# Supplementary Note: Successive Mutations in a Minibinder against the Leucine-Responsive Regulatory Protein

The target is the leucine-responsive regulatory protein from Pseudomonadota, a DNA-binding transcription regulator. The structures and the effects described here are all computed, the effects from the interface score of a structure prediction model, and no experiment confirms them.

Target sequence: MDDNFDDADRTILRLMQSDRRIGLEVMAEECGLSVPSVQRRQKRLKDAGVIKQEVAILDPARLDYNMTLIVLVELERESLQQLDMFRKLARNEPQVQQCYYVTGDADFILICTARDMQDFEELTHRLFFENSNVRRFRTSVTMERTKVGLTLPI

The binder is a minibinder of 91 residues.

Starting design: MDDKKYEAELVIPETVKDGDKTLKTEVKWKLEVKDKEIAKELQKLMEKVEKNVKDWSEEEITEFQNELFDLFMEAAKTGDFDKLIEFLKKF

Folding the sequences together gives this model.
């Protein structure tokens, strides 16, 4: 019922999530379609926003981003305008990899990357002190990135 | 899954100042340890650090946590806690 996508569309999406470098010929073979047909489907899926972006995934340690820090943020009791200000700040901060507005005791959960604790301290100044409505934040240092990814099981 | 694991935990409180603004925060460090006696020794040392850290400067805390990160990661990877224990004894 809710499936706007046929089996070929789903196969293309599945293959693209596993390795972007899978060629059109392999995709076409897996779908039982011509290369031009796969290309048209990919374009449709991109134009429709089903494929949101295509990016390389990098190994942080090879680029000296040795720390992943999970930060729970509590804001003062604030207006919707102040929530939007924090969202904008987090959205624009390159060292915030993910930002979630959540239920529970915290208002936001951030997944942050940093080179070391000095770099993280500087990040907290940009995020929390320039926006004076942060009441407190609590940080957990990640000991293992056991599974990091955004793939969907389609 | 593993019923015979233990934990050692260190909580570093910080008060961070920028101009007239002061914000209290904390950083939590946790390490899984399979040997009960090592876990007990680590916990004792970490509790001593938690008591003493209130007297440290922000620079000392940052330097401590940078070295702690390297030692935690090494200990977690290798299962050898000797370097971490010797480091914590200094404080």
């Amino acid at each position: 019922m809710d499936d706007n996508f046929d089996d070929a569309d789903r196969t293309i999406l599945r293959l693209m999530q596993s390795d972007r470098r899978i060629g059109l010929e392999v995709m076409a073979e897996e779908c039982g379609l011509s290369v031009p047909s796969v290309q048209r489907r990919q374009k449709r899926l991109k134009d429709a926003g089903v494929i949101k972006q295509e990016v390389a995934i990098l190994d942080p340690a090879r680029l000296d981003y040795n720390m992943t820090l999970i930060v729970l943020v509590e804001l003062e009791r604030e207006s919707l305008q102040q929530l939007d200000m924090f969202r904008k700040l987090a959205r624009n901060e390159p060292q915030v990899q993910q930002c979630y507005y959540v239920t529970g005791d915290a208002d936001f959960i951030l997944i942050c990357t940093a080179r070391d604790m000095q770099d993280f301290e500087e990040l907290t100044h940009r995020l929390f002190f320039e926006n004076s409505n942060v009441r407190r934040f609590r940080t957990s240092v990640t000991m293992e990135r056991t599974k990091v990814g955004l793939t969907l099981p389609i | 899954m593993d019923d015979k694991k233990y934990e050692a935990e260190l909580v570093i409180p910080e008060t961070v100042k920028d101009g007239d603004k002061t914000l209290k925060t904390e950083v939590k460090w946790k390490l899984e340890v399979k040997d009960k006696e090592i876990a007990k020794e680590l916990q004792k040392l970490m509790e001593k650090v938690e008591k003493n850290v209130k007297d440290w400067s922000e620079e000392e805390i940052t330097e401590f946590q940078n070295e702690l990160f390297d030692l935690f990661m090494e200990a977690a990877k290798t299962g050898d806690f000797d370097k971490l224990i010797e480091f914590l004894k200094k404080f």

In its modelled pose, the starting design meets the target with two neighboring strands and a helix. The second strand runs along a target strand, with backbone hydrogen bonds from binder Glu26 and Lys28 to target Thr139 and from Lys28 to Val141. Binder Val16, Asp18, Lys21 and Leu23 lie against target Phe129, and Leu23 also reaches Val134, Arg135 and Phe137. On the binder's helix, Thr62, Gln65 and Asn66 meet target Met117, Phe69 covers Asn66, Met67 and Val141, and Phe72 and Met73 rest on Met143. Binder Glu58 sits close to target Glu121, a pairing of like charges.

Each variant below is compared with the working design, meaning the best design so far. A mutation is carried forward only when its variant becomes the new working design.

1. The first variant places tyrosine in place of Lys24, on the second strand. It is predicted to be neutral, and the working design stays as it is. Lys24 only grazes target Arg136 and Phe137, and Tyr24 does little more, adding a light touch on Arg135. The aromatic ring probably changes little because it finds no firm surface to rest on.

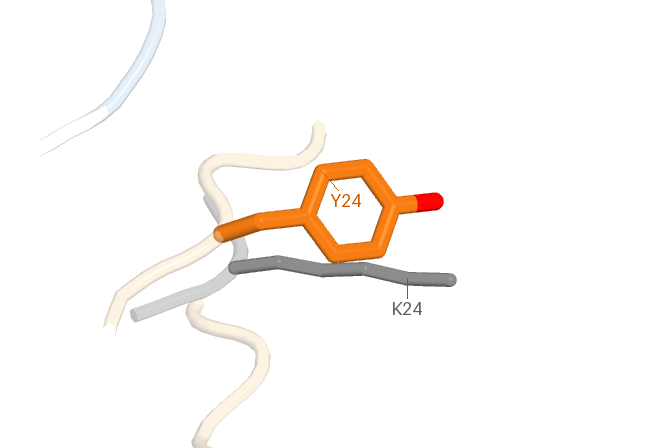
Close-up of tyrosine in place of Lys24, with the old side chain in gray and the new one in orange; no target residue, which would be blue, is close enough to be drawn. Only one of the repeated predictions is pictured each time, with dashes for its possible hydrogen bonds; only those that persist from model to model count as bonds in the text.

2. This variant combines leucine in place of Val16, isoleucine in place of Leu23 and lysine in place of Ala76. Together they are expected to help, and all three enter the working design. Leu16 keeps Phe129 but gives up His125, while Ile23 keeps Phe129 and Phe137 and gives up Val134 and Arg135. Lys76, near the end of the helix, now brushes target Met143 and Glu144, where alanine reached nothing. Its positive charge near Glu144 may contribute, but the three effects cannot be separated.

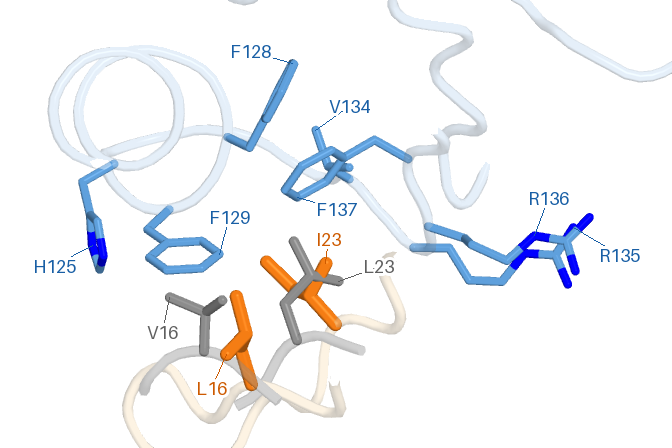
Close-up of leucine in place of Val16 and isoleucine in place of Leu23, near target His125, Phe128, Phe129, Val134, Arg135, Arg136 and Phe137.

3. Leucine in place of Asp18 is paired with isoleucine in place of Trp29. The pair is computed to be strongly unfavorable, and neither mutation is kept. Leu18 gains Phe128 alongside Phe129, and Ile29 still touches Val141 as the tryptophan does. Elsewhere, binder Leu16 loses Phe129 and Phe69 loses target Asn66. The smaller isoleucine may cover Val141 less well than the broad aromatic tryptophan, though the pair does not show which mutation does the harm.

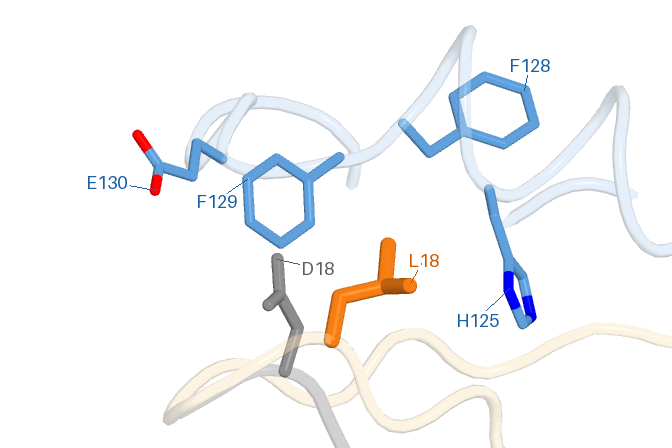
Close-up of leucine in place of Asp18, near target His125, Phe128, Phe129 and Glu130.

4. Here asparagine stands in place of Val27, on the second strand. The result is a predicted loss, so Val27 remains. The valine lightly touches target Met117, Thr139 and Val141; the asparagine keeps the first two, trades Val141 for Phe120, and holds none of them firmly. A likely reason is polarity, since the amide side chain is a poor partner for nonpolar Met117 and Phe120.

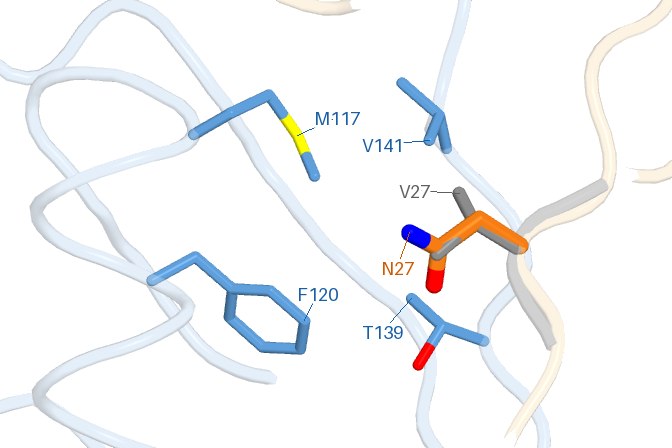
Close-up of asparagine in place of Val27, near target Met117, Phe120, Thr139 and Val141.

5. Arginine in place of Glu58 comes with tryptophan in place of Met73, both on the helix. No real change is predicted, and the working design stands. Arg58 turns a clash of like charges with target Glu121 into a salt bridge, and Trp73 rests on Met143, which the methionine only grazes. Against this, binder Asn66 loses its contact with target Asp116. The contacts do not explain why such apparent improvements bring no gain.

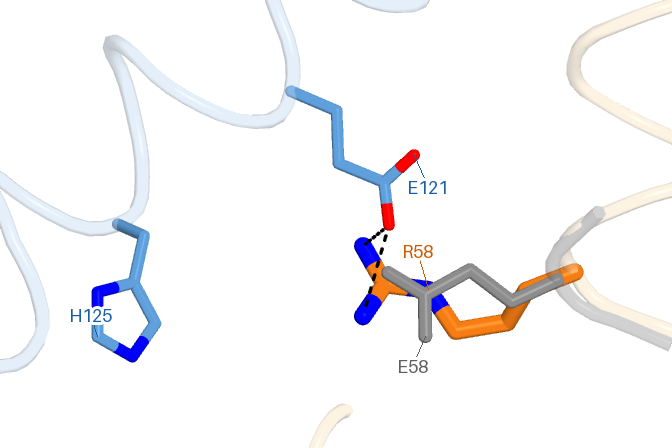
Close-up of arginine in place of Glu58, near target Glu121 and His125.

6. A single mutation puts arginine in place of Gln65. It is expected to hurt badly, and glutamine is retained. Arg65 still lies against target Met117 and adds a salt bridge with Glu121, yet binder Thr62 loses its packing on both Met117 and Gln118. The larger, charged side chain probably disturbs its neighbors on the helix, at a cost the new salt bridge does not repay.

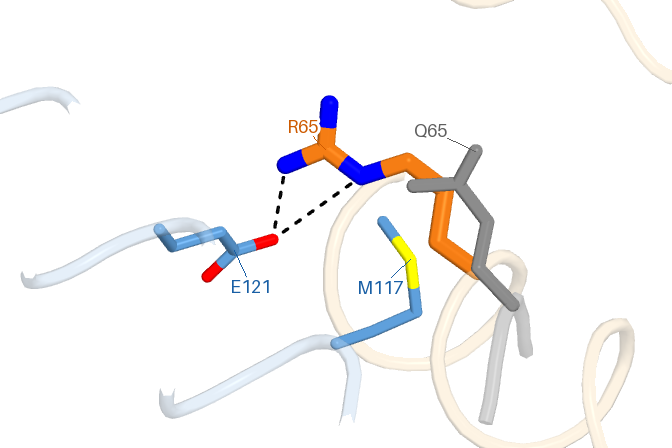
Close-up of arginine in place of Gln65, near target Met117 and Glu121.

7. Isoleucine in place of Thr62 is tried with methionine in place of Phe72. This pair is a predicted gain, and both mutations are carried forward. Thr62 touches Met117 and Gln118 and has a hydrogen bond to Glu121; Ile62 gives up that bond but lies against all three residues. Met72 keeps the phenylalanine's contact with Met143, and Met73 now settles on the same residue. The larger nonpolar surface of Ile62 beside Met117 may help, although the pair leaves the credit shared.

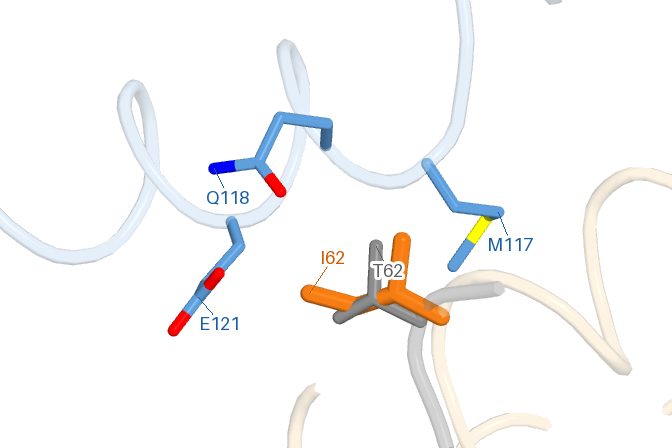
Close-up of isoleucine in place of Thr62, near target Met117, Gln118 and Glu121.

8. Two recently introduced residues change again: valine replaces Ile23 and tyrosine replaces Ile62. The combination is computed to be unfavorable, and both isoleucines stay. Val23 keeps Phe129 and Phe137 but no longer reaches Phe128, while Tyr62 touches the same three target residues as Ile62. The shorter valine plausibly fills the space among the phenylalanines less well, but the tyrosine may also share the blame.

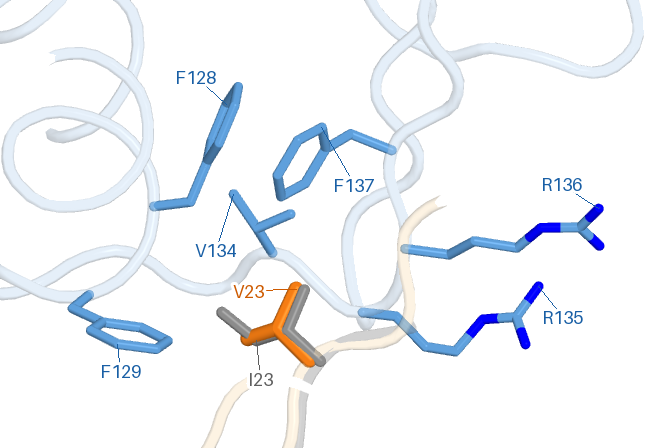
Close-up of valine in place of Ile23, near target Phe128, Phe129, Val134, Arg135, Arg136 and Phe137.

9. Glycine in place of Glu26 is tested alone. A large loss is predicted, and Glu26 is kept. The glutamate lies against target Arg138, and its backbone bonds to both Phe137 and Thr139; with glycine, only the Thr139 bond remains. Having no side chain, glycine cannot offer Arg138 either packing or an opposite charge, which probably accounts for part of the damage.

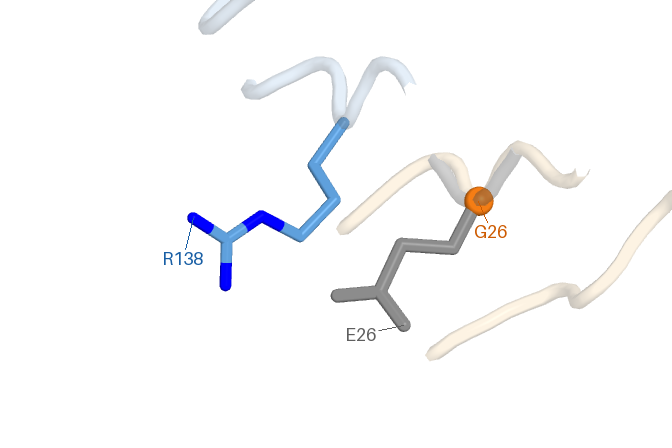
Close-up of glycine in place of Glu26, near target Arg138.

10. Arginine in place of Glu58 returns, now by itself. The model again sees almost no difference, and the mutation is not adopted. Arg58 forms a salt bridge with target Glu121 and a hydrogen bond to His125, where the glutamate sits beside a like charge. Meanwhile binder Lys76 loses its contact with Glu144. Better charge matching evidently does not decide the prediction here, and the contacts do not say why.

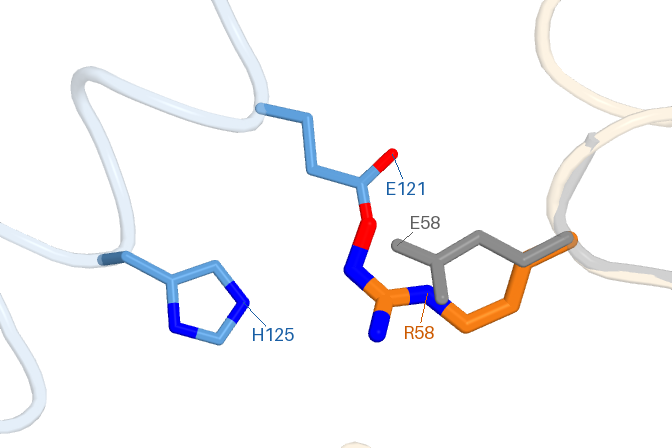
Close-up of arginine in place of Glu58, near target Glu121 and His125.

11. Position 24 is revisited with proline in place of Lys24. This is a predicted gain from a single mutation, and Pro24 joins the working design. The lysine's backbone bonds to both Arg135 and Phe137, whereas the proline keeps only the Phe137 bond but lies against Arg136. Nearby, Ile23 gains Val134 and Arg136, and Lys21 gains Phe129. The compact nonpolar ring may suit this spot by settling against Arg136, which the earlier tyrosine merely grazed.

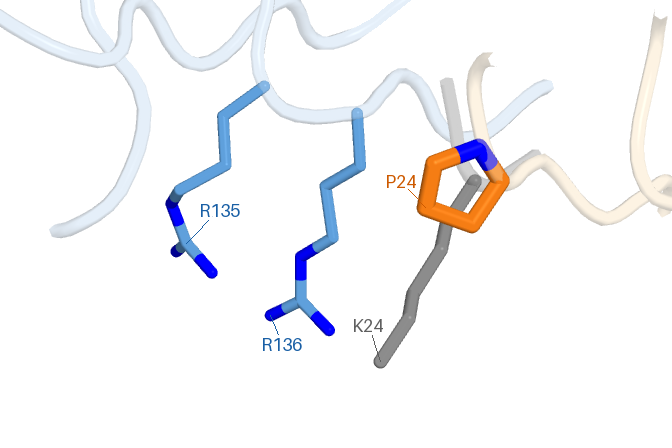
Close-up of proline in place of Lys24, near target Arg135 and Arg136.

12. Three mutations come together: isoleucine in place of Lys17, glutamate in place of Lys21 and valine in place of Gln65. The set is expected to hurt, and none is kept. Ile17 grazes His125 and Phe129 just as the lysine does, and Val65 still meets Met117. Glu21 keeps Phe129 but loses Ser132, and Ile62 loses Met117. The shorter reach of glutamate may be one cause, but the set cannot be untangled.

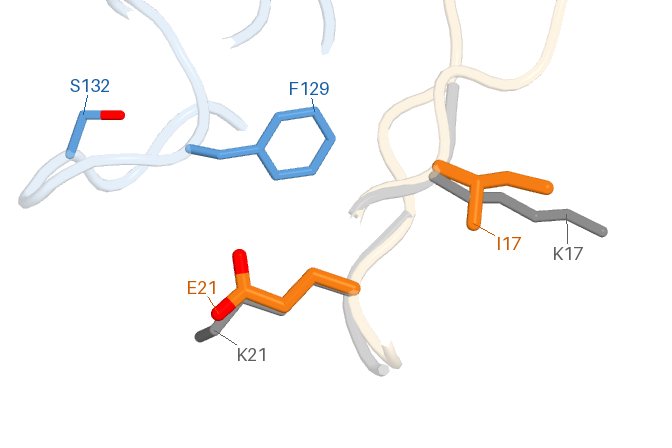
Close-up of isoleucine in place of Lys17 and glutamate in place of Lys21, near target Phe129 and Ser132.

13. Arginine in place of Ile23 is joined by tryptophan in place of Phe69 and isoleucine in place of Met73. Their combined effect is computed to be unfavorable, and the working design is unchanged. Arg23 makes hydrogen bonds to the backbone of Phe128, Asn131 and Val134, but of the isoleucine's five packing partners only Val134 remains. Trp69 loses target Asn66, and Ile73 barely reaches Met143. Placing a charge where a nonpolar side chain met three phenylalanines is a plausible part of the loss.

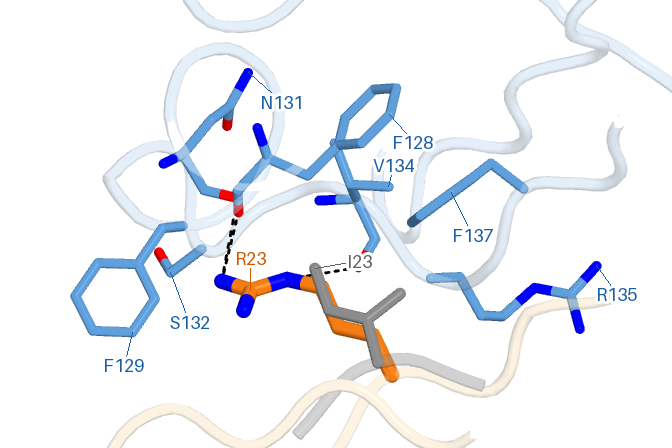
Close-up of arginine in place of Ile23, near target Phe128, Phe129, Asn131, Ser132, Val134, Arg135 and Phe137.

14. The next variant carries methionine in place of Lys21, arginine in place of Glu26 and arginine in place of Lys28. The model predicts a loss, and all three are dropped. Met21 gives up Ser132, while Arg28 keeps the backbone bonds to Thr139 and Val141. Arg26 keeps its bond to Thr139 and its packing on Arg138, but now sets like charges side by side. That repulsion probably contributes, though the other mutations may too.

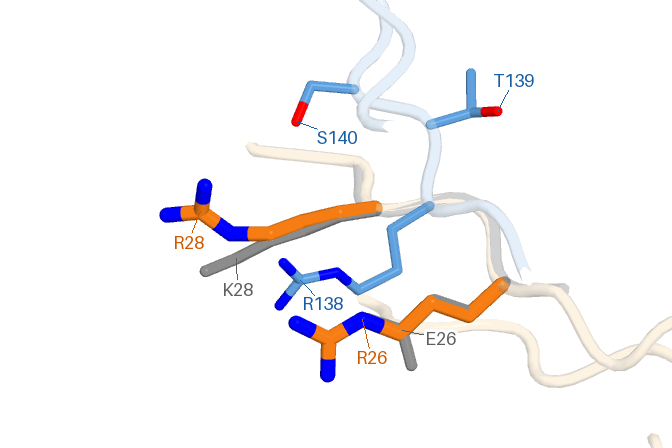
Close-up of arginine in place of Glu26 and arginine in place of Lys28, near target Arg138, Thr139 and Ser140.

15. Glutamate in place of Thr22 is combined with glutamine in place of Phe91, at the end of the chain. The outcome is predicted to be level, and neither mutation is taken up. Thr22 only skims target Phe129 and Glu22 does not hold on to it; residue 91 has no lasting contact in either form. With so little contact to alter, a small effect is unsurprising.

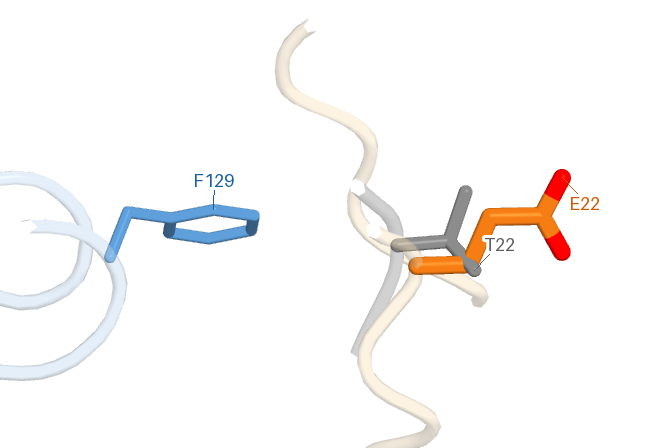
Close-up of glutamate in place of Thr22, near target Phe129.

16. Histidine in place of Lys17, tryptophan in place of Thr25 and tryptophan in place of Met73 form the next set. It is expected to hurt, and the working design holds. Thr25 packs on Phe137 and has a hydrogen bond to its backbone; Trp25 loses the bond, keeps the packing and adds Phe120. Trp73 gains Glu144 beside Met143, and His17 grazes the same residues as before. Tryptophan's bulk at position 25 may be a poor exchange for the small, polar threonine, but this is not isolated.

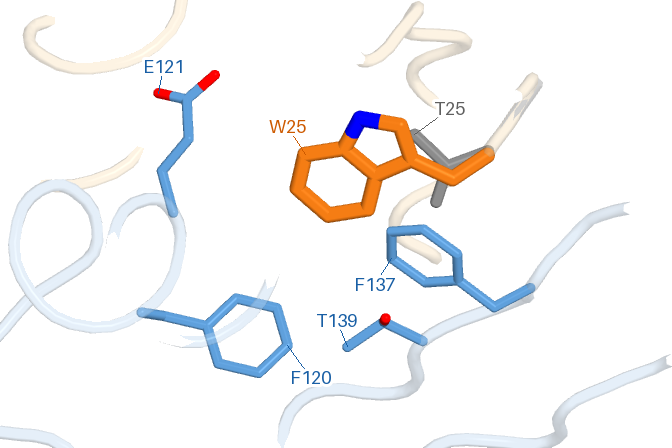
Close-up of tryptophan in place of Thr25, near target Phe120, Glu121, Phe137 and Thr139.

17. The last variant has glycine in place of Pro24, glycine in place of Lys28 and proline in place of Lys76. It is a predicted loss, and all three are set aside. Gly24 loses both the packing on Arg136 and the backbone bond to Phe137, and Pro76 loses the light contacts with Met143 and Glu144. Gly28 keeps its backbone bonds to Thr139 and Val141. The missing proline ring is a likely contributor, but the mutations are not separated.

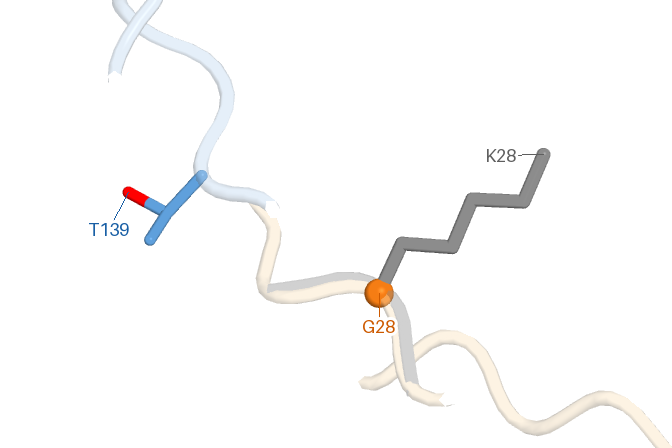
Close-up of glycine in place of Lys28, near target Thr139.

The best design overall is therefore the one reached with proline at position 24. It differs from the starting design by Leu16, Ile23, Pro24, Ile62, Met72 and Lys76, and is predicted to be a large improvement on it, with a confidently modelled interface.

Final design: MDDKKYEAELVIPETLKDGDKTIPTEVKWKLEVKDKEIAKELQKLMEKVEKNVKDWSEEEIIEFQNELFDLMMEAKKTGDFDKLIEFLKKF

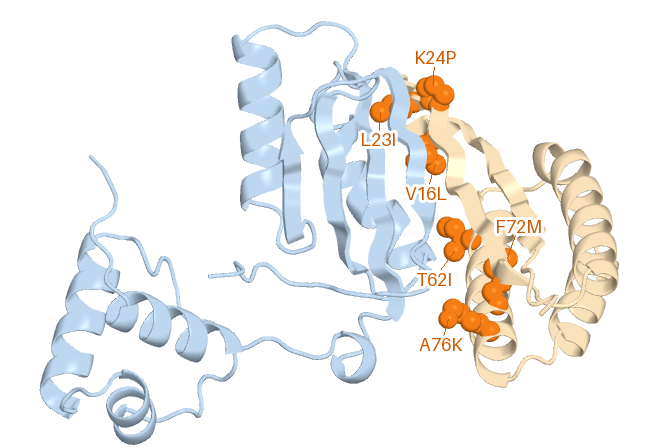
The whole final complex, with the target in pale blue, the binder in pale orange and the side chains that differ from the starting design as orange spheres.

**What this target wants from a binder.** The predictions favor a strand laid along target residues 135 to 141, with a helix covering Met117, Met67 and Met143. On the strand, position 23 calls for a nonpolar side chain that fills the space among Phe128, Phe129 and Phe137; isoleucine serves, while valine and arginine appear only in losing sets. Position 24 favors proline over lysine, and position 26 needs glutamate opposite Arg138, since glycine alone is very costly and arginine sits in a losing set. Valine is preferred to asparagine at position 27. Keeping Thr25, and the pair Asp18 and Trp29, looks prudent, though their replacements were never tested alone.

On the helix, isoleucine at 62 and methionine at 72 are favored as a pair, and Gln65 is best left alone, because arginine there is predicted to be very harmful despite its salt bridge. Position 58 tolerates either charge. The broader caution is that a new salt bridge or hydrogen bond is not a gain in itself: the predictions favor keeping the nonpolar packing and the strand's backbone pairing intact first.